A helical minibinder against RuvA: design review

The starting binder covers a mostly helical surface near the C-terminus of RuvA, the Holliday junction branch migration complex subunit from Novosphingobium aromaticivorans. Leucine, valine, alanine and phenylalanine form a nonpolar patch there, bordered by asparagines and basic side chains. The 72-residue binder lays two helices across it.

Target sequence: MIAKLTGILDDTGPDWAVIDVNGVGYLVHCSAKTLTHLGLRGDKVVVHTEMQVSETDQRLIGFTSAGERAWFRLLTAVQGVGSKVALAILSALSVEELQRACAHGDSAMVARANGVGPKLASRIVNELKDKAGGLAGYASPVGPGGEAFVAPPGNASADAVSALQNLGFKPAVASSAVAAAVKELGEDAGLNDLVRVALKRAAG

Starting binder: GLEERIDKLADFIVKLYMFIQRLERELERSGSSRPLRRYIRRLKRELKRLVRELRRLMRMLRERRRRRRRSQ

Folding the sequences together gives this model.
């Protein structure tokens, strides 16, 4: 079974990439997020793979990591979720979002994916709720100490200002945009929401 | 519509930024890795491109709103 490919990104399409491994081109089907991860034609890439086999088709599915592959396996084990739907879910949600959605029963988040209605979304979160914790090693951004994202009150604002500066905004613009975001969302808003709202303000 | 495109793009930029932060910590923990460093560099370039696109869409939104006010 092919589990990993190391080679040169030779070509890409809307939902696939060709990886050249010592003169052999492997066609892999990928989520949109994985395709973004692979970079540009000519780059060296490492792709984790899963062979999807049916009576009528054989495909390599490509992933950014073993963690994304593990989530793909979990998703396809749910009745009604094939590889196309699983890749749509992984295109719409990060592994982190998917883990949180499953842990909290947030079927609406999963239903954002193409081909996932309310009934299937509910089945996914219910069936995967207990399994989500086993993939935590890749699922969420891990700060320097593993607990950096659990900040004291007010530290999300400082982290959001730092994020905007890292995105290329001047300090005054970043501070002003975050202050406005805090006023809009409240002092208890999470880092991701603060950065998202502040980013729109700073960009406009 | 344009507002929905802006919201989706902003959401993706935040997620990509957080993913890059995690990868930089992995690079520090595991020592120098040329493939990982190259990958992070490419993600950072893509991130900058996406921020430029967000700025473009925000300008379009401002112009669209300005034209509506003049027409009314």
């Amino acid at each position: 079974m092919i589990a990993k490919l190391t080679g040169i990104l030779d070509d890409t399409g809307p939902d696939w990439a060709v990886i050249d491994v010592n003169g052999v081109g492997y066609l892999v089907h990928c989520s949109a997020k994985t395709l973004t991860h692979l970079g540009l034609r000519g780059d060296k890439v490492v792709v984790h793979t899963e062979m999807q086999v049916s009576e009528t088709d054989q495909r390599l599915i490509g992933f950014t990591s073993a963690g994304e592959r593990a989530w793909f396996r979990l998703l396809t084990a749910v009745q009604g979720v094939g590889s196309k739907v699983a890749l749509a879910i992984l295109s719409a949600l990060s592994v982190e979002e998917l883990q949180r959605a499953c842990a909290h029963g947030d079927s609406a988040m999963v239903a954002r994916a193409n081909g996932v209605g309310p009934k299937l979304a509910s089945r996914i979160v219910n069936e995967l709720k207990d399994k989500a914790g086993g993939l935590a090693g890749y699922a969420s951004p891990v700060g320097p100490g593993g607990e950096a994202f659990v900040a004291p009150p007010g530290n999300a604002s400082a982290d959001a200002v730092s994020a905007l500066q890292n995105l290329g905004f001047k300090p005054a613009v970043a501070s002003s945009a975050v202050a406005a975001a805090v006023k809009e969302l409240g002092e208890d808003a999470g880092l991701n929401d603060l950065v998202r709202v502040a980013l729109k303000r700073a960009a406009g | 519509g344009l507002e929905e495109r802006i919201d989706k793009l902003a959401d993706f930029i935040v997620k990509l930024y957080m993913f890059i932060q995690r990868l930089e910590r992995e690079l520090e923990r595991s020592g120098s890795s040329r493939p990982l460093r190259r990958y992070i560099r490419r993600l950072k370039r893509e991130l900058k491109r996406l921020v430029r696109e967000l700025r473009r869409l925000m300008r379009m939104l401002r112009e669209r709103r300005r034209r509506r006010r003049r027409s009314q």

All structures and binding effects here are computed predictions, not laboratory measurements. Each step changes the binder and is judged against the baseline, the best design up to that point.

1. Asp11→Ile + Tyr17→Phe + Met58→Arg alters both helices. On the first, Asp11 grazes target Arg196, while Tyr17 rests on target Ala163, Asn166 and Leu167 and hydrogen-bonds to Asn166. On the second, Met58 meets target Ala203 and Gly204. Following these changes, the binder is predicted to bind less tightly, and the baseline stays. The model cannot place the variant reliably. Losing the tyrosine hydroxyl or putting a charge at 58 could be responsible, but neither is tested alone.

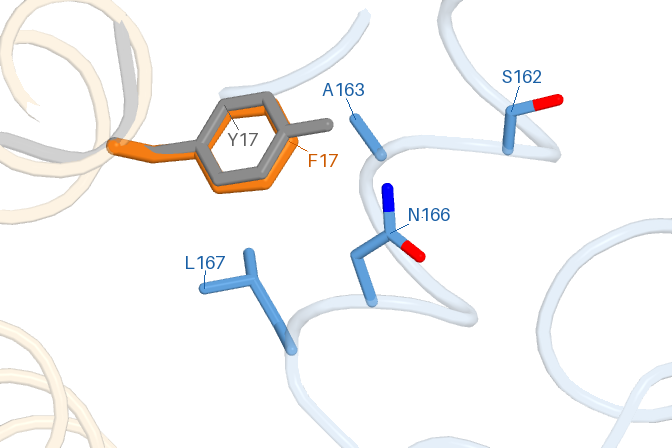
Tyr17→Phe on the earlier pose near target Ser162, Ala163, Asn166 and Leu167, with the old side chain gray, the new one orange and target residues blue. In every panel, a dashed line is a polar contact in that particular model; the discussion ignores those that don't recur across predictions.

2. Asp11→Gln replaces the acid that grazes target Arg196 with a longer, neutral amide. Per the model, binding moves upward, and Gln11 enters the baseline. The binder shifts, and the glutamine lies against Arg196. Its extra reach may serve this position better than a negative charge on a short side chain.

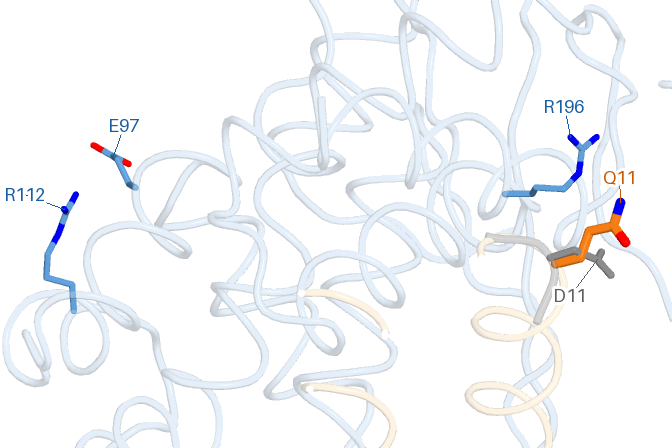
Asp11→Gln with target Glu97, Arg112 and Arg196.

3. Lys15→Arg changes a first-helix residue with no consistent target contact. Think of it as neutral for predicted binding; the baseline keeps lysine. Arginine finds no lasting partner either, which probably explains why the swap matters little.

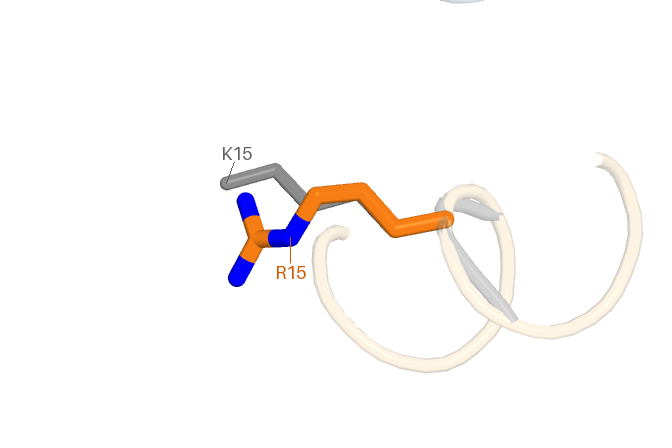
Lys15→Arg overlaid on the new pose, with no target residue close enough to draw.

4. Arg62→Ser shortens a second-helix residue that hydrogen-bonds to the backbone of target Gly204. Carrying serine, the binder is expected to bind about as well as the baseline, which is retained. Ser62 has no stable contact with the target, suggesting that this peripheral hydrogen bond contributes little.

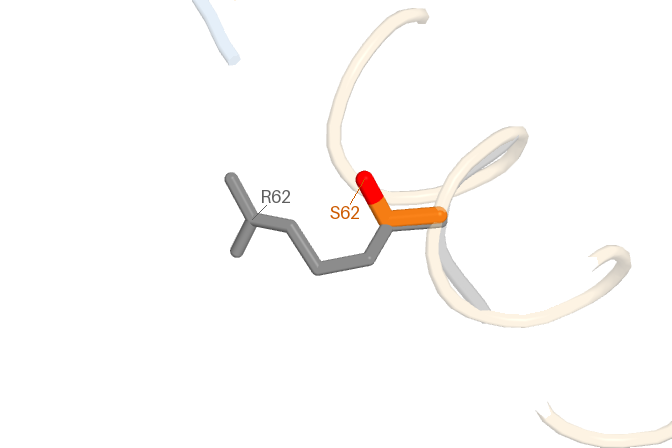
Arg62→Ser overlaid on the new pose, without nearby target residues.

5. Val14→Thr puts a hydroxyl in place of a methyl where the first helix sits against target Asn192, Val195 and Arg196. Following this change, modelled binding is weaker, so valine stays. Threonine keeps Asn192 and Val195 but loses Arg196. Because the two side chains are similar in shape, the likely cost is polarity in a spot suited to hydrocarbon.

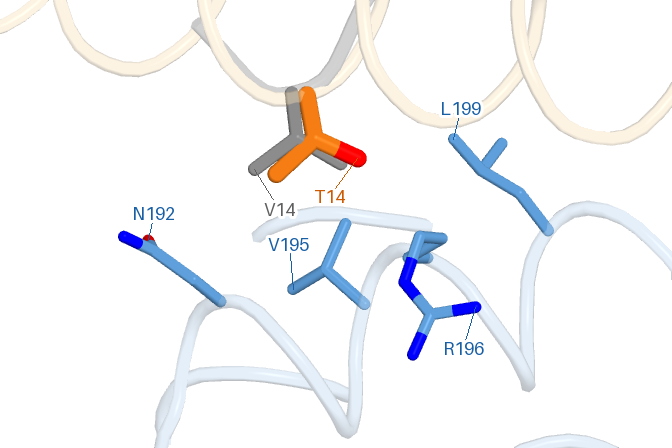
Val14→Thr among target Asn192, Val195, Arg196 and Leu199.

6. Leu54→Ala trims a second-helix side chain that touches target Leu199 and Ala203. Per the model, binding falls relative to the baseline, and the change is dropped. No dependable bound arrangement emerges. Alanine is presumably too short to fill the nonpolar space that leucine occupies.

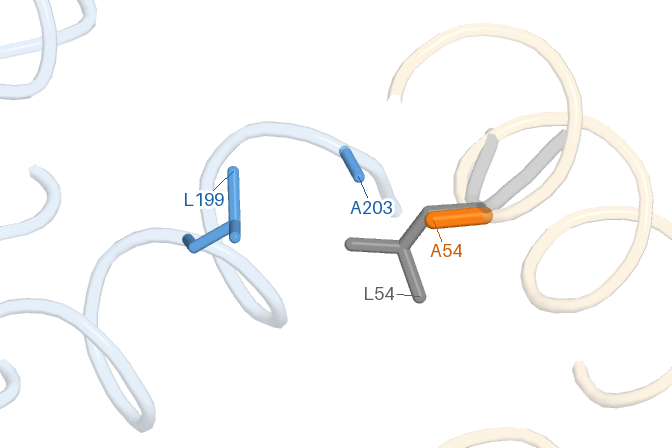
Leu54→Ala on the earlier pose, beside target Leu199 and Ala203.

7. Ile6→Ser + Asp7→Thr + Gln11→Arg alters the first helix where it faces target Arg196 and Lys200. Ile6 leans on the lysine, Gln11 leans on the arginine, and Asp7 forms salt bridges with both. Think of the set as a predicted downgrade; none of it is kept. The variant's placement is uncertain. Removing an acid and adding a base beside positive target residues is plausibly unfavorable, though losing the isoleucine could also matter.

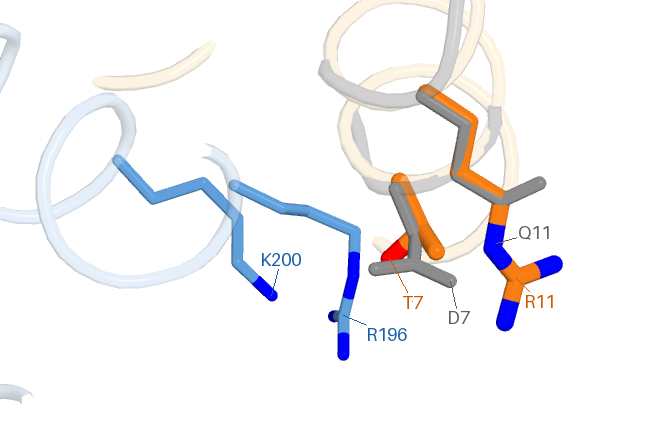
Asp7→Thr and Gln11→Arg on the earlier pose, with target Arg196 and Lys200.

8. Asp7→Glu lengthens the acid that pairs with target Arg196 and Lys200. Carrying glutamate, the design is predicted to be a weaker binder, and Asp7 remains. Both salt bridges survive, Glu7 also lies along Arg196, and binder Met18 gains contact with target Asn192 as the pose shifts. These contacts do not explain the decline.

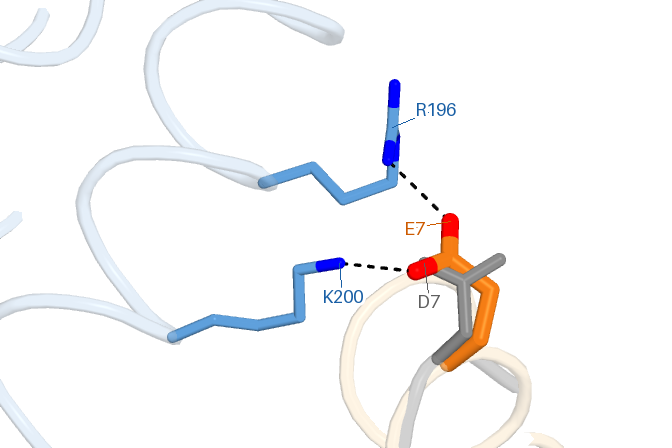
Asp7→Glu overlaid on the new pose, with target Arg196 and Lys200.

9. Tyr39→Glu replaces a second-helix aromatic that has no regular contact with the target. Following this change, the binder is expected to bind more tightly, and Glu39 joins the baseline. It makes no regular contact either, so the interface offers no explanation. One possibility is that an acid steadies this arginine-rich stretch of helix.

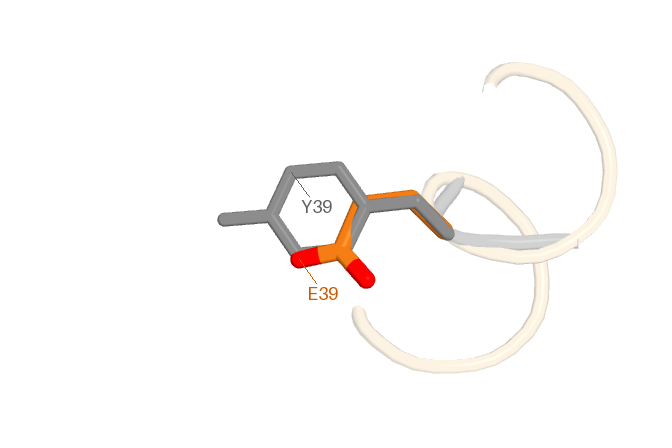
Tyr39→Glu overlaid on the new pose, with no target residue in drawing range.

10. Leu47→Phe enlarges a second-helix residue resting on target Leu167. Per the model, binding drops sharply, and the baseline keeps leucine. The variant has no trustworthy docked position. A rigid ring may not fit where the branched leucine does, even though both are nonpolar.

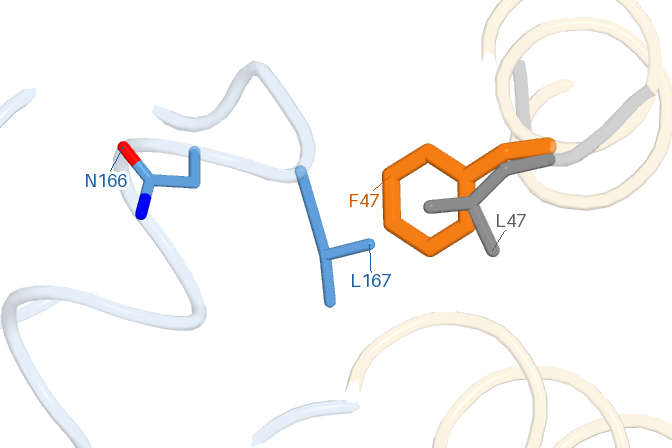
Leu47→Phe on the earlier pose, near target Asn166 and Leu167.

11. Leu54→Tyr brings a large aromatic to the position facing target Leu199 and Ala203. Think of it as a downgrade to computed binding; Leu54 stays. Tyrosine keeps those partners and reaches target Lys200, while binder Arg62 settles against target Gly204. However, binder Ile6 and Ala10 lose Lys200, and binder Gln11 loses target Arg196. The ring may crowd the first helix away. Together with the alanine result, this suggests a site sized for leucine.

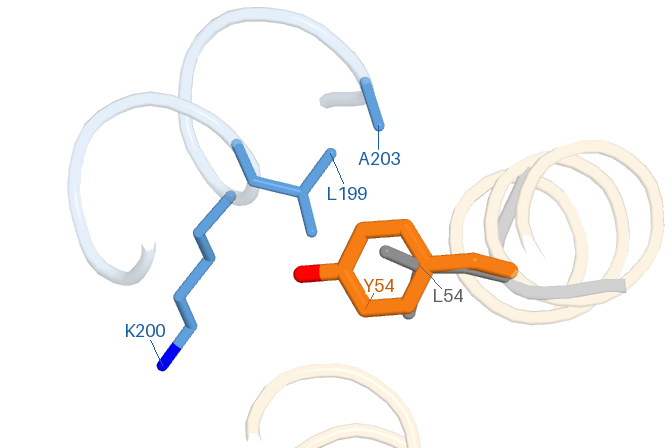
Leu54→Tyr overlaid on the new pose, with target Leu199, Lys200 and Ala203.

12. Arg5→Glu + Arg55→Lys + Ser71→His spans the binder. Only Arg55, on the second helix, consistently touches the target, at Phe169 and Ala203. Carrying this set, the binder is predicted to be much like the baseline, which stands. The pose shifts, but Lys55 keeps the same partners, probably because its hydrocarbon stem can substitute for arginine's. Glu5 and His71 find no steady partners.

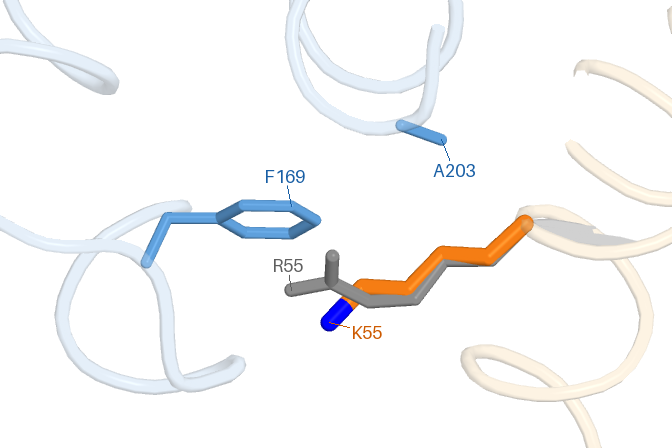
Arg55→Lys overlaid on the new pose, with target Phe169 and Ala203.

13. Tyr17→Ile replaces the side chain that covers target Ala163, Asn166 and Leu167 and hydrogen-bonds to Asn166. Following this change, predicted binding is far weaker, and tyrosine is kept. The model settles on no reliable complex. Isoleucine lacks both the ring's reach and its hydroxyl, so it probably gives up packing and the hydrogen bond together.

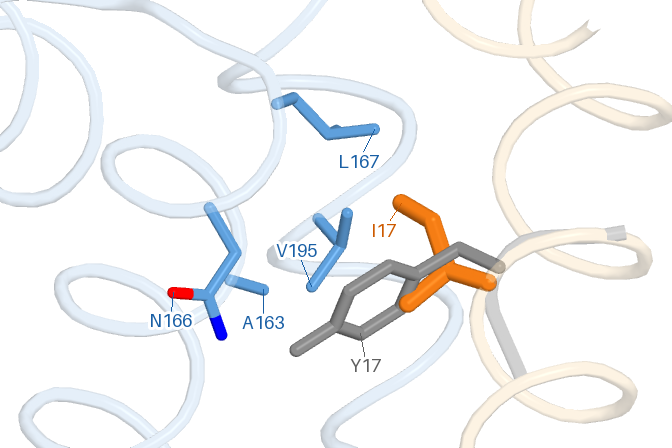
Tyr17→Ile on the earlier pose, with target Ala163, Asn166, Leu167 and Val195.

14. Arg5→Glu + Glu28→Ala + Arg55→Lys changes two first-helix residues without stable target contacts, plus the arginine lying on target Phe169 and Ala203. Per the model, binding moves upward, and all three enter the baseline. The pose shifts, yet Lys55 has the same partners and Glu5 and Ala28 gain none, leaving the improvement unexplained. Ala28 cannot take sole credit, because the variant in step 12 also carries His71 and lacks Glu39.

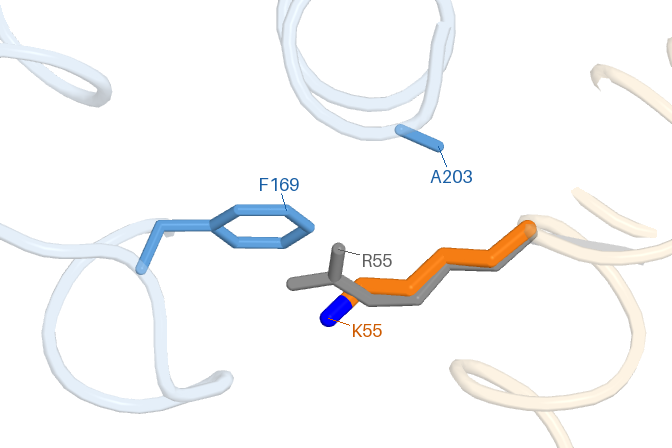
Arg55→Lys beside target Phe169 and Ala203, with the old binder laid onto the new pose.

15. Lys15→Asn + Met18→Phe + Val51→Ile involves both helices. Lys15 has no lasting partner, Met18 touches target Leu191, and Val51 sits on target Leu167 and Phe169. Think of the combination as a predicted upgrade; it becomes the baseline. Asn15 meets target Ala32, Phe18 spreads over target Leu191, Asn192 and Val195, and Ile51 keeps valine's partners. As the pose shifts, binder Lys8 reaches target Arg112, binder Gln11 touches target Ala92 and hydrogen-bonds to target Arg196, and binder Ile13 loses target Leu167. Fuller nonpolar packing may help, but the individual contributions cannot be separated.

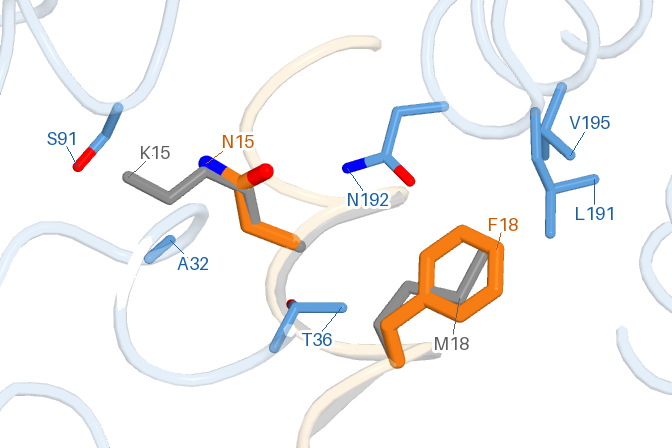
Met18→Phe and Lys15→Asn overlaid on the new pose, with target Ala32, Thr36, Ser91, Leu191, Asn192 and Val195.

The best design overall comes from step 15: GLEEEIDKLAQFIVNLYFFIQRLERELARSGSSRPLRREIRRLKRELKRLIRELKRLMRMLRERRRRRRRSQ

It carries Arg5→Glu + Asp11→Gln + Lys15→Asn + Met18→Phe + Glu28→Ala + Tyr39→Glu + Val51→Ile + Arg55→Lys. Its predicted binding is far better than the starting design's, and its interface is modelled with confidence.

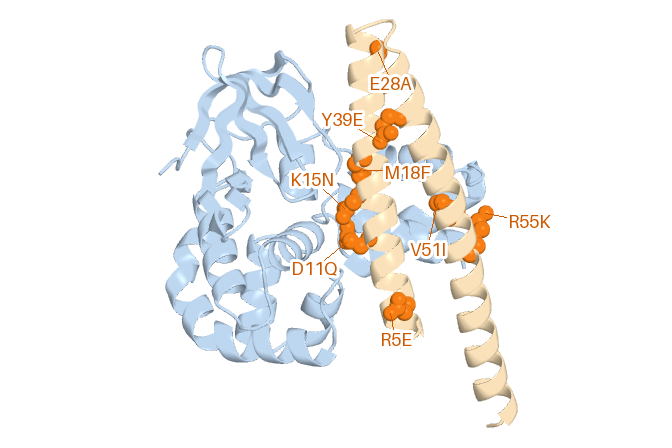
The final complex, with the target pale blue, the binder pale orange and side chains that differ from the start as orange spheres.

The predictions favor a closely fitted nonpolar core over target Leu167, Phe169, Val195, Leu199 and Ala203. On the binder, that means valine at 14, leucines at 47 and 54, and tyrosine at 17, which also hydrogen-bonds to target Asn166. Phenylalanine at 18, isoleucine at 51 and asparagine at 15 are favored as a group. Beside target Arg196 and Lys200, the preference is for a short acid at 7 and a neutral amide at 11.

In the final model, binder Phe19, Arg22, Arg25, Glu26 and Arg29 also reach the target's N-terminal region, including a salt bridge from Glu26 to target Arg41, but no step tests these positions. Binder position 55 accepts lysine or arginine, 62 tolerates serine, and glutamate is favored at 39, outside the interface. The predictions argue against a polar side chain at 14, isoleucine at 17, a longer acid at 7, an aromatic ring at 47 or 54, and shrinking 54 to alanine.